# Editing a minibinder against an MmcB-related protein

Our target was a DNA repair protein MmcB-related protein from Rhodospirillales, possibly a single domain of it: MNVAGRPTCAAAHLVDRGPQRGATKLLIELGYRVLREFPLANGRRADVIGINDRAAFVIAEVKSSLADFRSDGKWPAYVGYCDHFYFAVGPGFPVDVLPAEVGIIVADGYAGTVLRPAPLRALAAARRKALLVRFARTASSRLVAVTDEALLAAEPAP

We began with this 65-residue minibinder: MRELYKKFLKANAEVWQMVRKVKDPRLRERLQRILPELIPMARGGSREDIEEGMRILEEIAELVQ

The predicted pose of the binder on its target:
């Protein structure tokens, strides 16, 4: 932020994404490496997906309001693509409306912490292998895009 | 310090849940206006600021039990 209150160029990447940013920080602290807006094979995009050194997958889906949660009945589609599933919400979110069988992260833009642990639902071996490949390919494409945008302009979307 | 703030953040979320169950709508709405202000205060960064936020949360929790 400068004197006029306008974000600098570096700060533009930190525009308020509150619980997503804090959930990402939490997952990194827990040993995960994270991608955001991750395309799943079922056509949905996970807000945050992480992988750790044992090939365990975690997904955190951000819900900004009760209306946001109620308008999205498709959250069960994410549970089959991770070993642990969380909703990530701000501290004022009415958490009682969230399903009892999933985890809850409470977060803001500075930090996140587990409010309710996510139960383990181990991925089948074939699904885990497919996710490993998709994660690696997505990460590789995004890394090249950061370093050589022109190279990726001719490729299909990841 | 980050660990202390995480404790505050969790406590804040828990107190929000208690306050949502308060039957008196006037008290509930007043407390719901106070709770969001604790975040900027605690994020101001000193250990003392976070501990003050924790004390306020404890007082609210005792009030609404």

The site ran from a helix carrying the target's K25 and E29, across the strands and turn between V106 and L115, to the stretch from P91 to D96. The binder laid its first helix along this surface, and its second helix reached the target's D108 and Y110.

No experiments stand behind this work, so every structure and binding effect is a computed prediction. Each variant carried two binder edits and was compared with the parent sequence, meaning the best design up to that point.

## The middle of the first helix

Swap in A13F and R30G, and the binder ended up weaker in the prediction. Its A13 had rested against the target's P91 and V106. Phenylalanine also reached V89, V95 and L115, but the binder's L9 and N12 lost touch with P91, so the ring may have gained its contacts at its neighbours' expense. Position 30, in the second helix, had no lasting contact with the target either way. The parent sequence stayed.

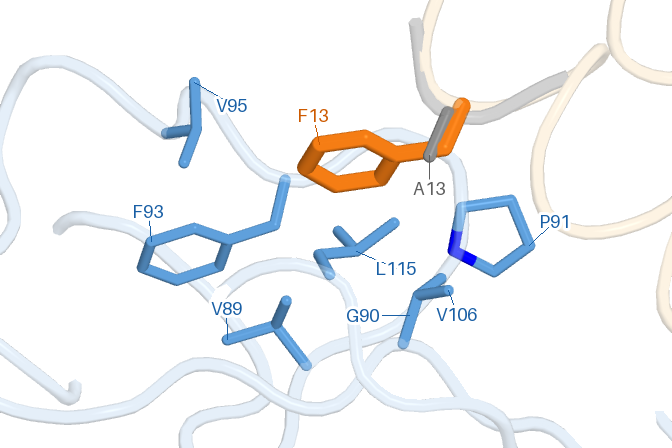
A13F beside the target's P91, V95, V106 and L115, with the old side chain gray, the new one orange and target residues blue. The close-ups each come from a single predicted structure, whose polar contacts are dashed; the text goes by what most predictions agree on, which may be fewer bonds.

In our computational screen, L4I with A13F was predicted to weaken binding. Neither leucine nor isoleucine at position 4 engaged the target. The phenylalanine again spread to the target's V95 and L115, and again the binder's N12 came away from P91.

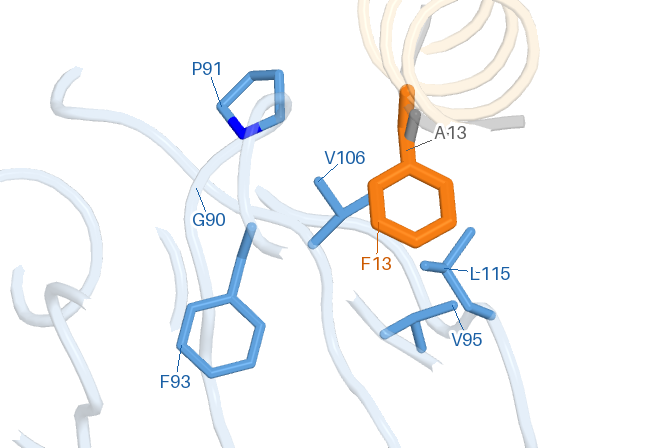
A13F with the target's P91, F93, V95, V106 and L115.

Following A13F and W16N, the binder was expected to hold the target more weakly. The ring at 13 met the same four hydrophobic residues. Asparagine at 16 still touched the target's P91 and G92, though it offered much less surface than tryptophan, which could have added to the cost.

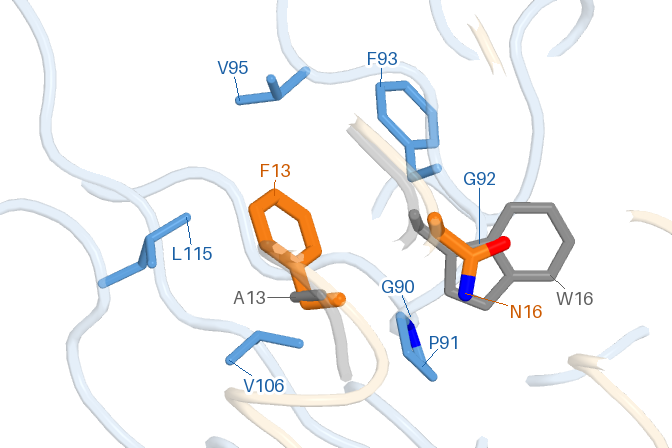
A13F and W16N near the target's P91, G92, V95 and V106.

With N12Y and W16Q swapped in, we had a weaker predicted binder. Tyrosine kept position 12 against the target's P91. Glutamine at 16 hydrogen-bonded to the backbone of G92 but gave up the tryptophan's contact with P91. The helix also seemed to settle differently: the binder's L9 left the target's V106 and A107 for A111, and its A13 traded P91 for L115. The new hydrogen bond apparently did not make up for the disturbed packing.

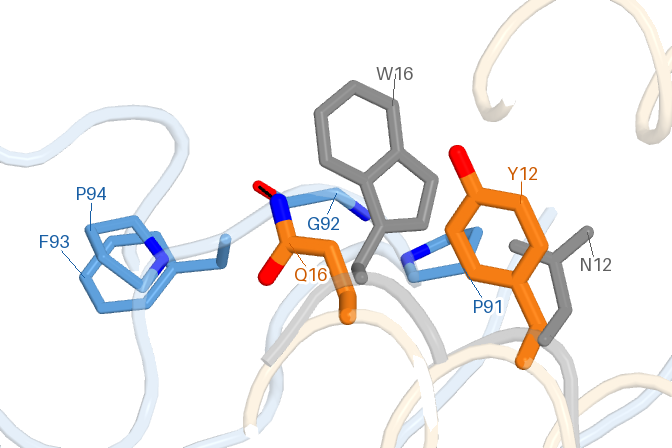
W16Q and N12Y along the target's loop from P91 to P94.

The screen predicted that A13F with Q17N would weaken binding. Glutamine at 17 had simply leaned on the target's V95, and asparagine added hydrogen bonds to the backbone of F93 and V95. The phenylalanine touched a broad hydrophobic patch and the binder's I39 reached the target's P91, but its N12 lost that proline once more. A13F had now fallen short with four different partners, which suggested that position 13 had little room for a ring, although it was never tested alone.

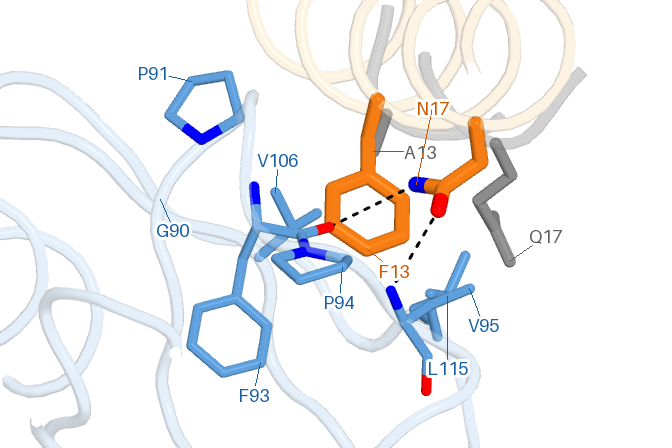
A13F and Q17N with the target's P91, F93, V95 and V106.

## Around the target's P91, V95 and D108

Following N12L and R43K, the binder bound more strongly in the model. Leucine, like asparagine, lay against the target's P91, and a nonpolar side chain plausibly suited the proline ring better. In the second helix, lysine kept arginine's salt bridge to the target's D108 while losing its contact with Y110. We could not divide the credit between the edits, and both went into the new parent sequence.

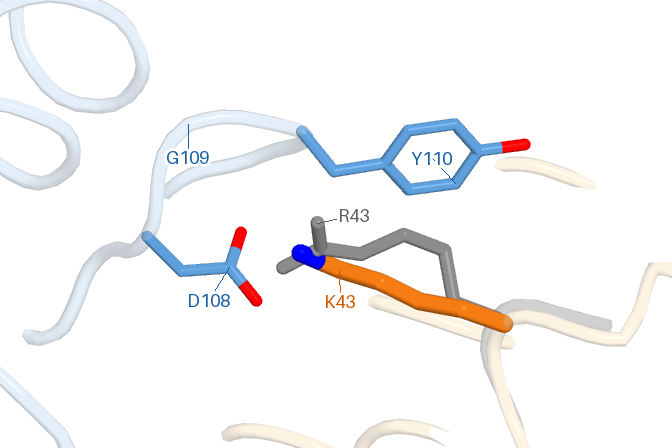
R43K beside the target's D108, G109 and Y110.

Put in A11L and Q17N, and the binder came out stronger in the prediction. Position 11 stayed clear of the target. In this parent, Q17 already hydrogen-bonded to the backbone of the target's F93 and V95 and rested on V95, and asparagine did the same. So the contacts did not explain the gain. The shorter amide may have had less flexibility to lose, or leucine may have helped within the binder. Both edits were carried forward, and this four-edit design became the parent sequence.

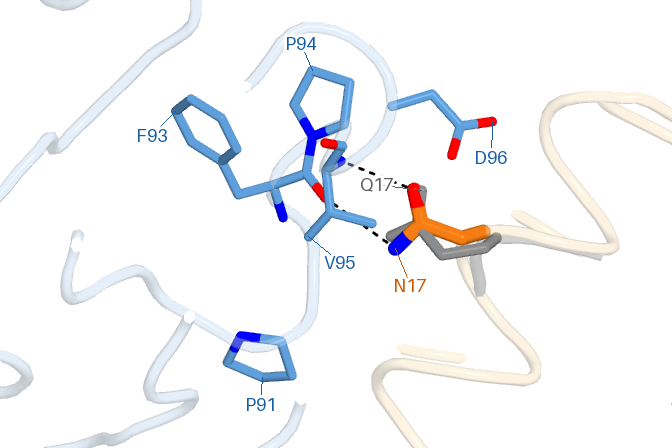
Q17N next to the target's F93, P94, V95 and D96.

## Along the target's strands and their flanks

In the screen, Y5H with R20Q was predicted to weaken binding sharply. Histidine preserved the tyrosine's hydrogen bond to the target's D108 and its packing on D108, Y110 and A111. Glutamine likewise preserved the arginine's bond to the G92 backbone and its contact with P94. Elsewhere, the binder's R2 lost the target's A111 and its E14 lost L115. Those small changes hardly accounted for so large a drop, and we kept the parent sequence.

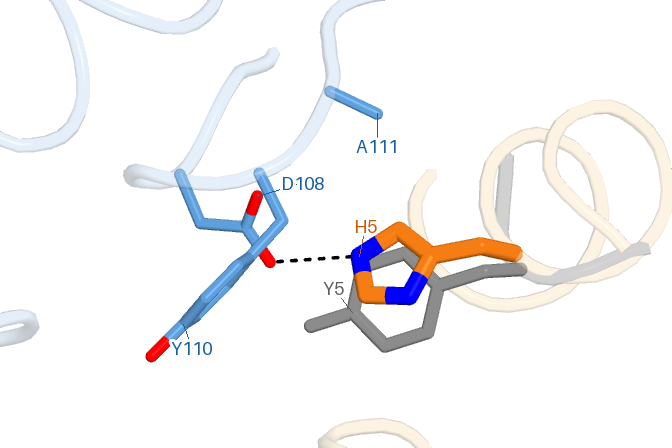
Y5H with the target's D108, Y110 and A111, the old binder laid onto the new pose.

After K6F and L9Y, predicted binding was far weaker. The binder's K6 had formed a salt bridge with the target's E29 and lain over G112 and T113, while its L9 had nestled among P91, V106, A107 and D108. The variant could not be placed reliably, so we had no new contacts to read. Losing the charge and crowding the leucine's place with a ring were both plausible causes.

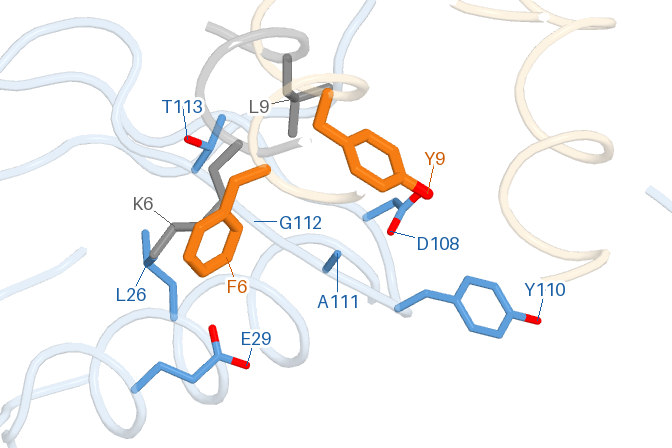
L9Y and K6F with the target's E29, D108, A111, G112 and T113.

Swap in K10R and L12Q, and the modelled binder ended up much weaker. Arginine kept the lysine's contact with the target's L115 and gained a hydrogen bond to the V114 backbone, but let go of T113. Glutamine put a polar group back against P91. Farther away, the binder's R2 lost the target's Y110, its E14 lost L115, and its R20 lost the bond to G92. One new hydrogen bond had come with what looked like loosening along the whole helix.

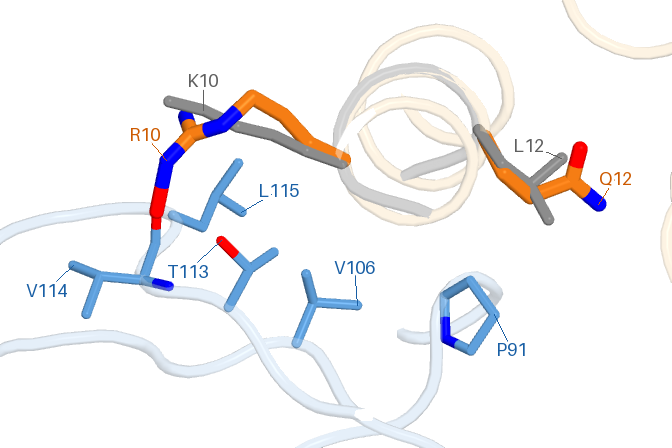
K10R and L12Q with the target's P91, T113, V114 and L115.

Our calculations predicted that L9R with N17Y would greatly weaken binding. They gave no trustworthy arrangement of the complex. Judging from the parent, arginine would have brought a long, charged side chain into a largely nonpolar spot by the target's V106 and A107. Tyrosine would have removed the amide that bonded to the backbone of F93 and V95. Either might have been enough.

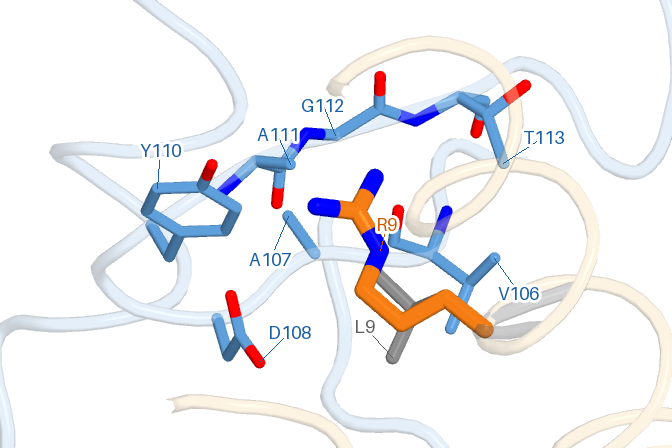
L9R near the target's V106, A107, D108 and A111, the variant laid onto the earlier design's pose.

Following L9A and E14Y, the binder was expected to bind far more weakly. Alanine only grazed the target's P91 and V106 and no longer reached A107 or D108, probably leaving the leucine's space underfilled. Tyrosine at 14 did not hold the glutamate's contact with L115. The binder's K10 shifted from the target's T113 to a hydrogen bond with the V114 backbone.

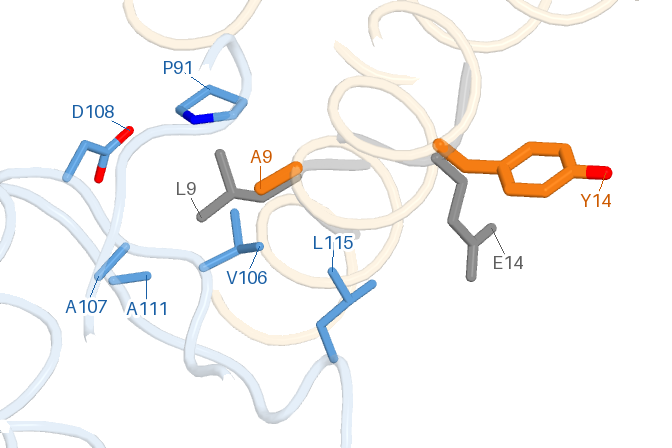
L9A and E14Y with the target's P91, V106, A107 and L115.

With A13D and K43R in place, we had a much weaker predicted binder. Its position on the target was uncertain. Arginine at 43 had bridged to the target's D108 in the starting design, so suspicion fell mainly on the aspartate. It would have pressed a negative charge against the nonpolar P91 and V106, where alanine had sat.

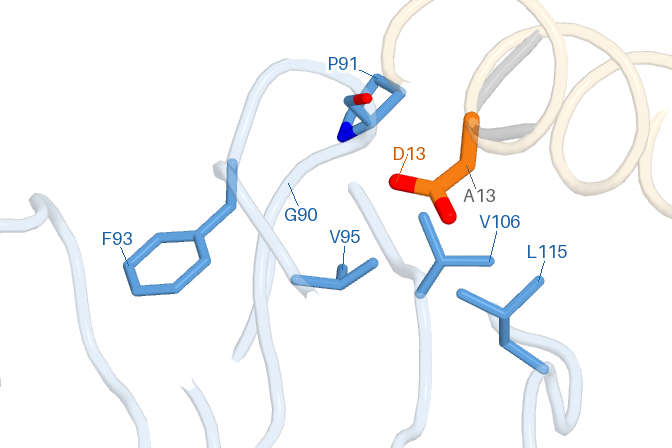
A13D by the target's P91, V95 and V106, the variant laid onto the earlier design's pose.

In our screen, N17L with K43V was predicted to reduce binding greatly. Leucine touched the target's V95 and D96 but could not make the asparagine's hydrogen bonds to the backbone. Valine, short and uncharged, lost the salt bridge to D108. The binder's R20 found a salt bridge with the target's D96, while its R2 slipped off Y110 and A111. Two polar attachments had gone together, and the new bridge seemingly could not replace them.

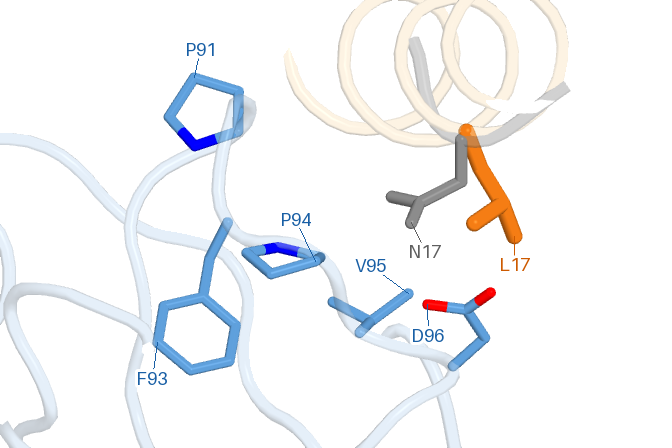
N17L beside the target's F93, P94, V95 and D96.

## The start of the first helix

After Y5L and L9I, the computed binding was far weaker. No dependable pose emerged. Leucine at 5 lacked both the ring that had lain on the target's Y110 and A111 and the hydroxyl that could bond to D108. Isoleucine at 9 kept the size of leucine but branched closer to the backbone, so shape may have mattered there as well.

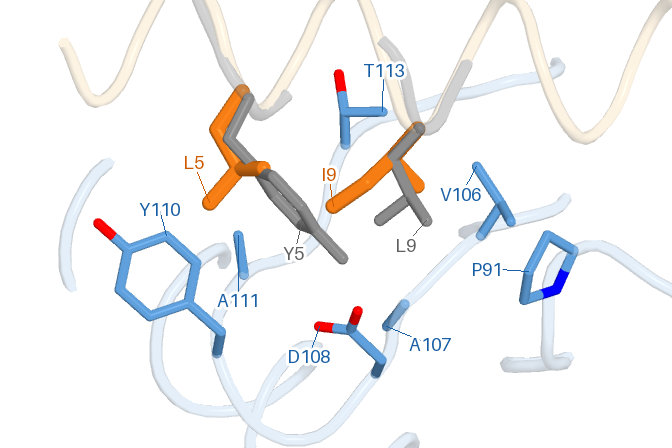
L9I and Y5L with the target's V106, D108, Y110 and A111, the variant laid onto the earlier design's pose.

Swap in R2K and Y5F, and the binder ended up much weaker in the prediction. Lysine kept only the contact with the target's Y110, losing A111 and the salt bridge to E29, though it also moved clear of the like-charged K25. Phenylalanine still touched D108 but lost the hydrogen bond and the packing on Y110 and A111. The binder shifted on the target, its L9 leaving D108 and its K10 leaving T113. These two residues may have helped hold the end of the helix in place.

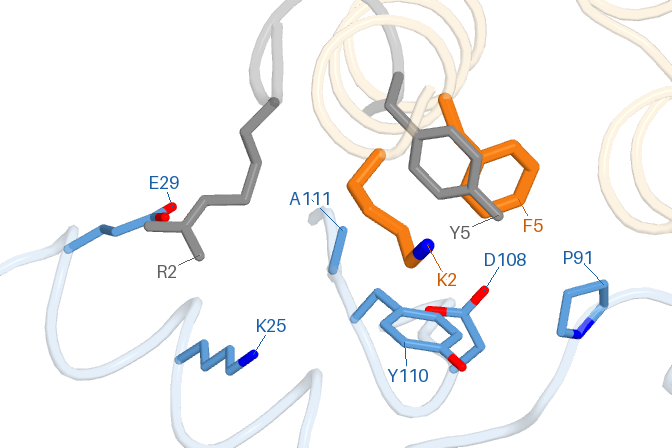
Y5F and R2K with the target's K25, E29, D108, Y110 and A111.

## The interface as a whole

The best design carried A11L, N12L, Q17N and R43K. It was predicted to bind far better than the starting design, with a confidently modelled interface.

Its sequence was: MRELYKKFLKLLAEVWNMVRKVKDPRLRERLQRILPELIPMAKGGSREDIEEGMRILEEIAELVQ

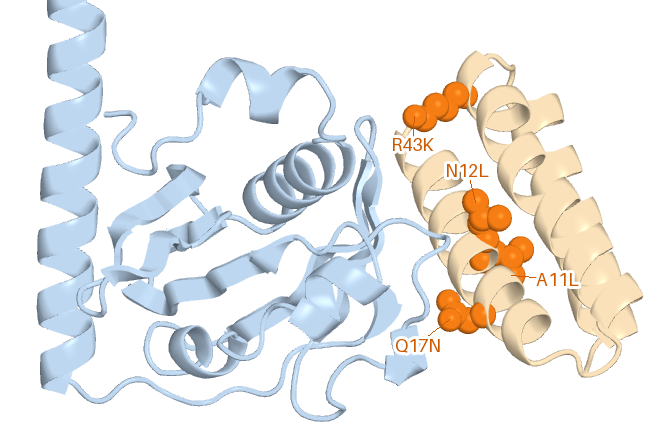
The whole final complex, with the target pale blue, the binder pale orange and the side chains that differ from the start as orange spheres.

So what did this target want? With every edit made in a pair, the preference at any single position remained an inference. The predictions favored a close-fitting nonpolar centre over the target's P91 and V106, with leucine at binder positions 9 and 12, a small alanine at 13, and tryptophan at 16 covering P91 and G92.

Around that centre, they favored polar groups with definite partners. At one end, the binder's R2 and K6 paired with the target's E29, while its Y5 and K43 held D108. At the other, its N17 bonded to the backbone of the target's F93 and V95, its R20 to the backbone of G92, and its K21 paired with D96. Between them, the binder's K10 and E14 lay against the target's L115.

The predictions argued against a ring or a negative charge at 13, smaller amides at 16, and every replacement tried for Y5 or L9. They also disfavored giving up the amide at 17 together with the positive charge at 43. Extra contacts were a poor guide when they came at the cost of the packing already in place.